# Designing a minibinder against PilT

The site on the twitching motility protein PilT from Comamonadaceae poses a mixed chemical problem. Its helices present leucines among glutamines and charged side chains, with loop residues alongside, so a binder has to cover hydrocarbon without stranding the polar groups next to it. All structures and changes in binding described here come from computation, not measurement.

Target sequence: MPGNRYLLDTNALVALLQGNPELAKLTQQAHWLGVSVINVLEFSSFDGLGDQDRYLLSQLVARITVVDVAYGNNELMTNIIALRQTRALKLPDAIVMASAALYQATVLTNDTQLLNLGKADSGYRTCGFSVVE

Starting binder, 77 residues: ESLSEEQLEELYEEFIEFLEENFPDLPPDEEEWREFFFAFMEGLDPTDPDFEELALFMFSLFARGLRRLQRRARRRR

Backbone model:
Amino acid sequence: MPGNRYLLDTNALVALLQGNPELAKLTQQAHWLGVSVINVLEFSSFDGLGDQDRYLLSQLVARITVVDVAYGNNELMTNIIALRQTRALKLPDAIVMASAALYQATVLTNDTQLLNLGKADSGYRTCGFSVVE
Amino acid sequence: ESLSEEQLEELYEEFIEFLEENFPDLPPDEEEWREFFFAFMEGLDPTDPDFEELALFMFSLFARGLRRLQRRARRRR
């Protein structure tokens, strides 16, 4: 059944866990919410990450889909490679876009390259979010 | 299922206790927070078996948002 289905890029994940109210409402109302394992890795690698940040991440990922990058997932592998070759996306961005497409989700992002890709008739969907502050 | 107004008021009282214990750098209560809190929490399903855990998660997010707003107000002064 269609409904709002979102995958967060790393900056959206950061903003959500820092209390962005627009993202909190969008994700609370979503029929499906996910991240890529790449987003979790990038978040967890930030300098200055505190114990509360780690706790909140663990609580979130327990309740949502974390999309793996599995070699045996031929559709995911093929789409990541195609995005790299035809759209010149950096590898993390290609993983995020292909992961979202696999689950028919819209990528929440403020990255201009990804927003432009979502505006093109590309089959990919993206949506920006307001940065409070 | 959605939260009734009475349920939201109970959650707000719990949130204020949570705030006093976990975010002592914030004021104890501001008049306009209640309405924003209700809007923030109204989508929770009270019949969810994980409701209490999710509510505490949302308490943390809301408090972090308030802290960010307070830091901006202090810098403008």

The starting binder works mainly through its third helix, where F57 and L61 meet the target's leucines and R64 forms a salt bridge with the target's D53. Mutations always refer to the binder. Each design is compared with the template, meaning the best design up to that point.

Design 1. Variant S60H is predicted to behave as an improved binder. In helix 3, serine reaches only the target's L56, while histidine also lies against Q52. Binder R64 gains contact with target Q18, and binder D50 loses its salt bridge to target R63. A larger but still polar side chain plausibly suits this border between leucine and glutamine. S60H enters the template.

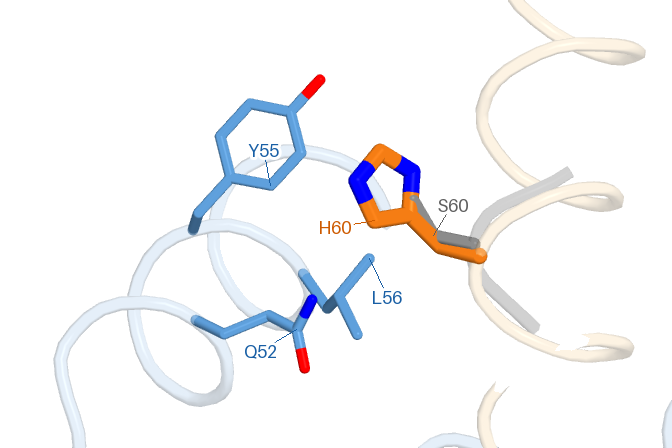
S60H near target Q52, Y55 and L56, with the old side chain gray, the new one orange and target residues blue. Each close-up shows one of several predicted models, with close polar atoms joined by dashes; the discussion ignores those that don't recur across predictions.

Design 2. With L44Y, predicted affinity is maintained. This loop leucine only grazes the target's Q28, and tyrosine rests against it more fully, but binder R68 loses its nonpolar contact with target Q18. The two changes may offset each other. The template stays as it is.

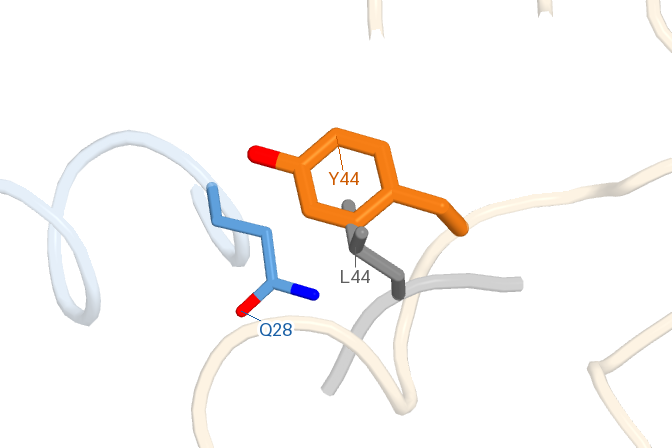
L44Y beside target Q28.

Design 3. Computed binding strength for L54M/R68Y seems lower than for the template. Both sit in helix 3. Methionine meets the target's R63 as leucine does, whereas Y68 gives up arginine's hydrogen bond to target Q18 and instead touches V132 and bonds to its backbone. That exchange may be unfavorable, though the methionine could also be responsible. Neither mutation is kept.

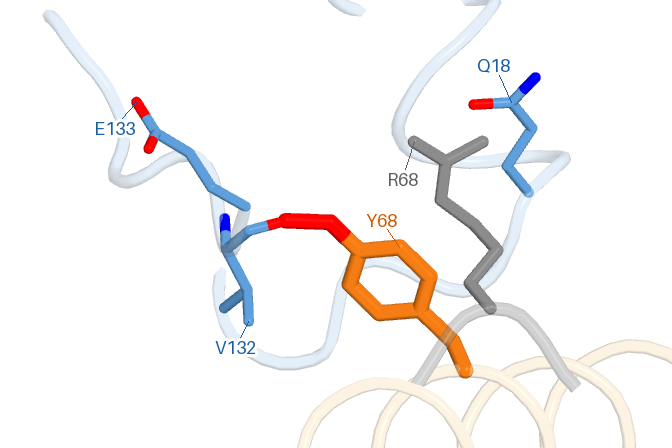
R68Y with target Q18, V132 and E133.

Design 4. Variant G65Y/A73E is modelled as a greatly improved binder. Glycine in helix 3 scarcely reaches the target's Q18 and G19, while tyrosine spreads over G19, P21 and V132. Position 73 has no lasting contact before or after. Glycine and proline offer a good surface for a flat ring, and replacing glycine tends to steady a helix, so Y65 is the likelier cause, although it is not tested alone. Both mutations join the template.

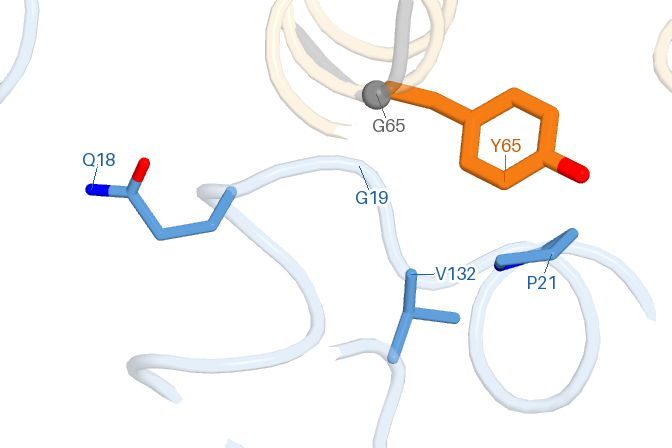
G65Y with target Q18, G19, P21 and V132.

Design 5. With F57V/R64E, predicted affinity is much worse. In the template, F57 nestles among the target's L17, L56, Q59 and L60, while R64 hydrogen-bonds to Q52 and the L17 backbone and pairs with D53. The variant yields no reliable bound structure, so its contacts cannot be read. Valine probably underfills the leucine patch, and glutamate would bring like charges together at D53, but the two effects cannot be separated. Both mutations are dropped.

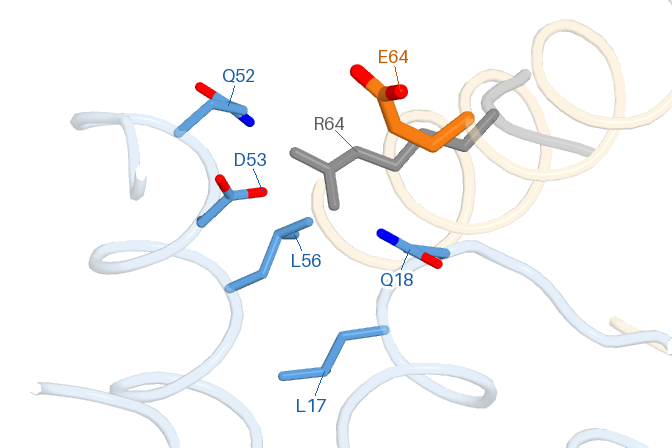
R64E with target L17, Q18, Q52, D53 and L56.

Design 6. Computed binding strength for A39D seems level with the template. Alanine in helix 2 has no steady partner, and aspartate forms a salt bridge with the target's K25. Binder R68 also shifts from the target's V132 backbone to Q18. An exposed ion pair may barely repay the cost of displacing water. The template keeps alanine.

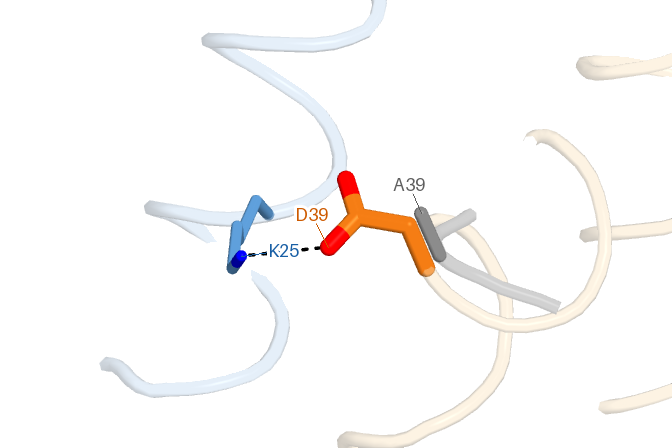
A39D beside target K25.

Design 7. Variant F40Y/L56E is expected to be an improved binder. In helix 2, tyrosine retains phenylalanine's contacts with the target's P21, A24 and Q28, and adds contact with G19 and a hydrogen bond to its backbone. Binder loop residues G43 and L44 gain backbone hydrogen bonds to target Q28. The binder's L56, in helix 3, only brushes target Y55, and its replacement has no steady contact. The new hydroxyl is a plausible but unisolated cause. Both mutations are carried forward.

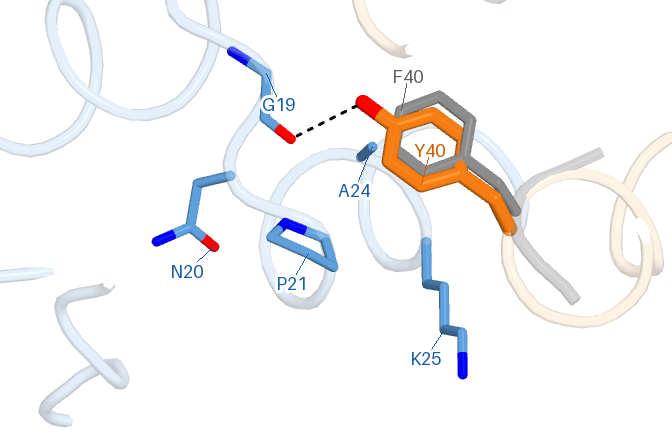
F40Y with target G19, N20, P21, A24 and K25.

Design 8. With Y40F/Y65F, predicted affinity worsens. Each ring loses its hydroxyl. F40 no longer touches or bonds to the target's G19, and F65 still covers G19 and P21 but loses V132. Binder L44 loses its bond to target Q28, though binder H60 gains one to target Q52. At least one hydroxyl appears to matter, and both tyrosines stay in the template.

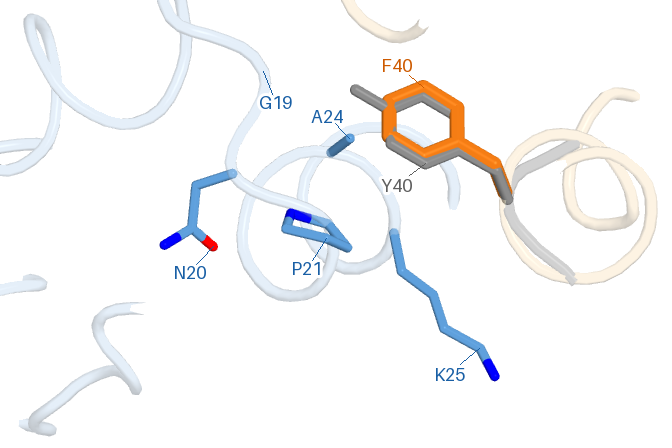
Y40F with target G19, N20, P21, A24 and K25.

Design 9. Computed binding strength for G43Y/R64I seems far lower than for the template. In the loop, Y43 keeps its backbone bond to the target's Q28 and adds contact with K25, Q28 and Q29. I64 still touches target Q18 and Q52, but loses L56, the hydrogen bonds and the D53 salt bridge. Together with design 5, this suggests that arginine's polar network is hard to replace, although losing the flexible loop glycine may also hurt. Neither mutation is retained.

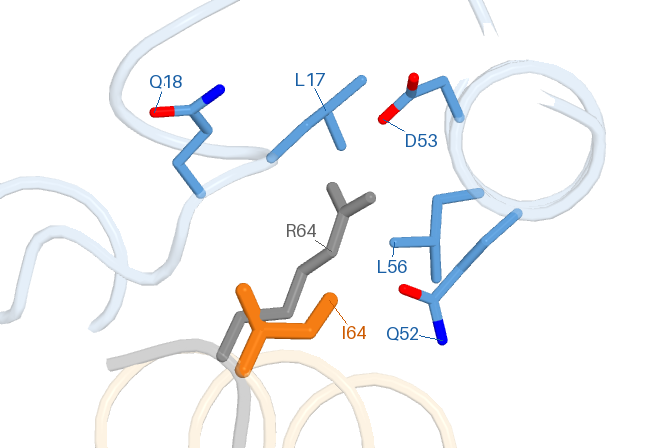
R64I with target L17, Q18, Q52, D53 and L56.

Design 10. Variant F23L/R72Y is predicted to behave as a compromised binder. The loop phenylalanine skims the target's Q52, and leucine has no steady contact. In helix 3, R72 hydrogen-bonds to the target's V132 backbone, whereas tyrosine only grazes E133. Either loss could contribute, and a regained salt bridge between binder D50 and target R63 does not compensate. The template is unchanged.

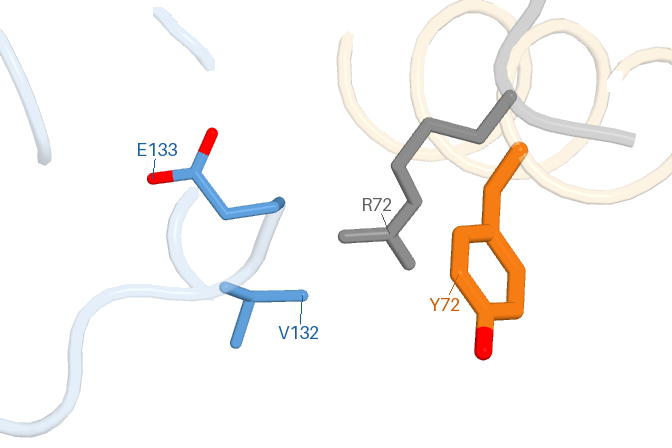
R72Y with target V132 and E133.

Design 11. With A39D on the present template, predicted affinity is maintained. A glancing contact with the target's K25 becomes a salt bridge, again with no evident benefit. The mutation is not adopted.

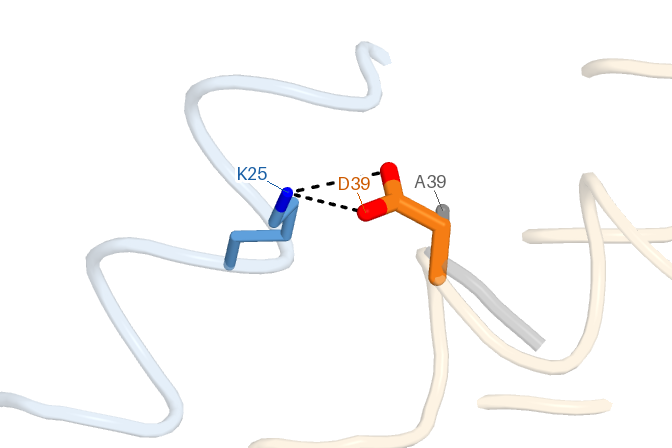
A39D and target K25.

Design 12. Computed binding strength for F23Y/M58Y seems higher than for the template. Y23 turns a marginal contact with the target's Q52 into a hydrogen bond. In helix 3, M58 hardly reaches target A24, T27 and Q28, while Y58 lies against A24 and Q28 and hydrogen-bonds to T27. Binder L61 also gains contact with target G19 and L56. Both tyrosines seem to supply reach and a polar tip, though their shares are unknown. Both enter the template.

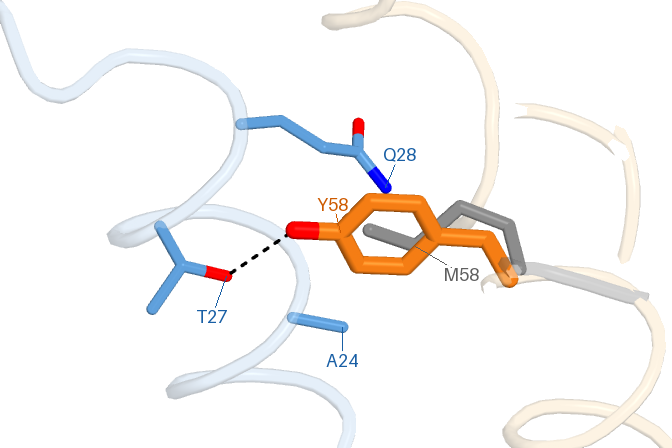
M58Y with target A24, T27 and Q28.

Design 13. Variant A39M/R72H is modelled as a binder equivalent to the template. Methionine, like alanine, only brushes the target's K25. Histidine stays against target E133 but loses arginine's hydrogen bond to that residue's backbone. Arginine therefore looks dispensable at 72, so the setback in design 10 may owe more to F23L or to tyrosine in particular. Neither mutation is kept.

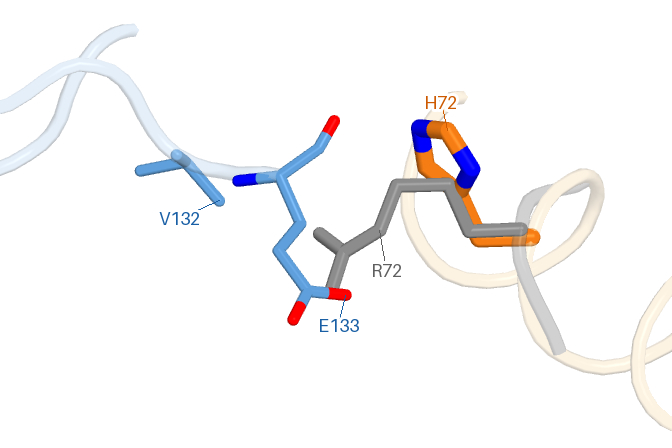
R72H with target V132 and E133.

Design 14. With A39D/A55V, predicted affinity holds steady. D39 again pairs with the target's K25, and position 55 in helix 3 has no lasting contact as either residue. Binder E53 and R72 gain contact with target R63 and V132 respectively, to no apparent effect. The template stands.

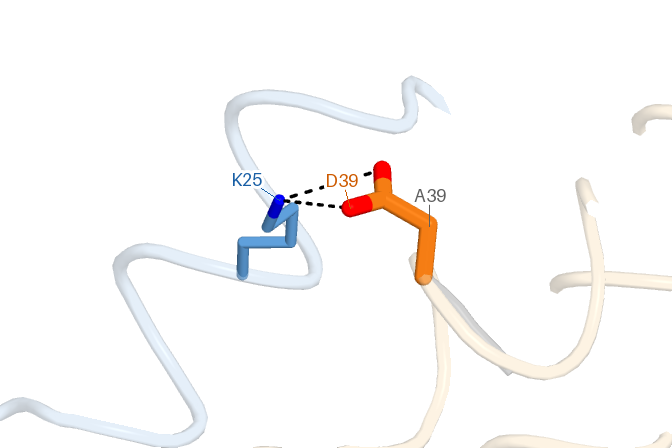
A39D next to target K25.

Design 15. Computed binding strength for A39D alone seems level with the template. Where alanine barely meets the target's K25, aspartate makes a backbone hydrogen bond as well as the salt bridge. Even this fuller contact brings no visible gain, and alanine remains.

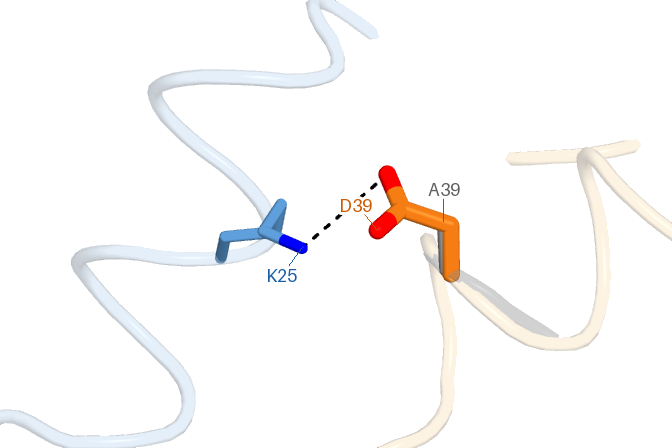
A39D with target K25.

Design 16. Variant E17V/A39D is expected to bind about as well as the template. Binder position 17, in helix 1, has no steady target contact with either side chain, and D39 repeats its salt bridge to the target's K25. Neither mutation is carried forward.

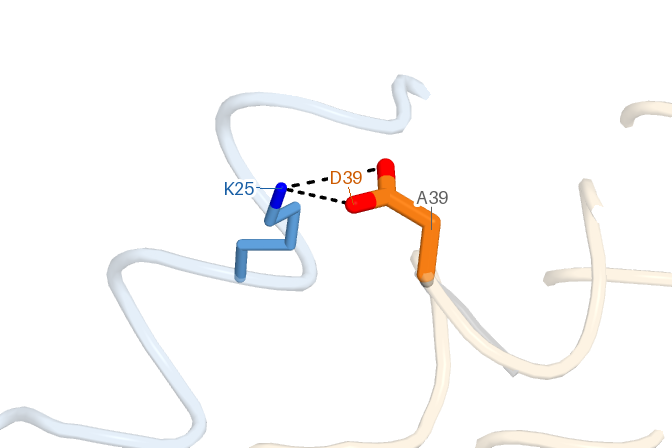
A39D alongside target K25.

Design 17. With L26V/E32R, predicted affinity is maintained. Neither loop position 26 nor helix 2 position 32 holds a contact with the target before or after, which probably explains why even a charge reversal is tolerated. The template is unchanged.

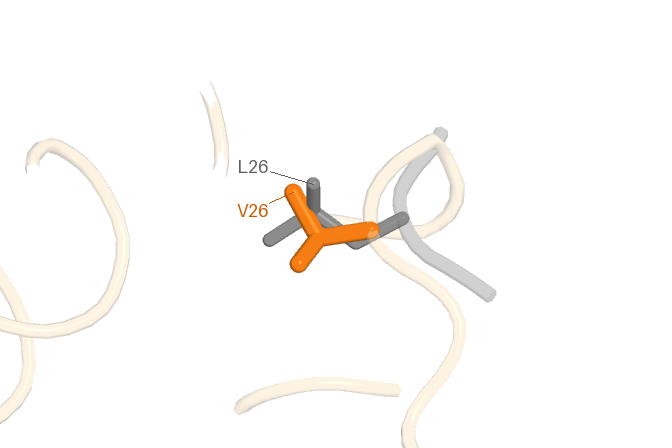
L26V, with no target residue close enough to be drawn.

The best design overall is design 12, which carries F23Y/F40Y/L56E/M58Y/S60H/G65Y/A73E. It is predicted to bind far better than the starting binder, and its interface is modelled with confidence.

Final binder: ESLSEEQLEELYEEFIEFLEENYPDLPPDEEEWREFFFAYMEGLDPTDPDFEELAEFYFHLFARYLRRLQRRERRRR

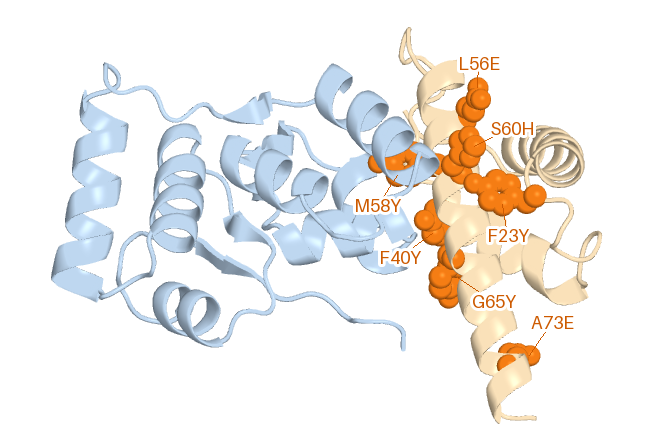
The final complex, with the target pale blue, the binder pale orange and side chains that differ from the start as orange spheres.

The predictions favor an interface centered on the binder's third helix. Large hydrophobic side chains, F57 and L61, cover the target's L16, L17, L56 and L60. Beside them, R64 supplies the length, hydrogen-bond donors and positive charge for the target's L17 backbone, Q52 and D53, while H60 spans target Q52 and L56.

Around this core, the predictions favor tyrosines: Y40 and Y65 over the target's G19 and P21, Y58 at its A24, T27 and Q28, and Y23 at its Q52. The binder's G43 and L44 hold target Q28 through their backbones. Since the tyrosines all arrive in paired mutations, their individual worth remains uncertain.

The changes to avoid are those found in designs with weaker predicted binding, above all an acidic or aliphatic residue at 64, and with it a smaller side chain at 57 or a bulky one at 43. Removing both hydroxyls at 40 and 65 is also disfavored, as are the pairs L54M/R68Y and F23L/R72Y. A salt bridge from position 39 to the target's K25 forms readily but brings no predicted gain.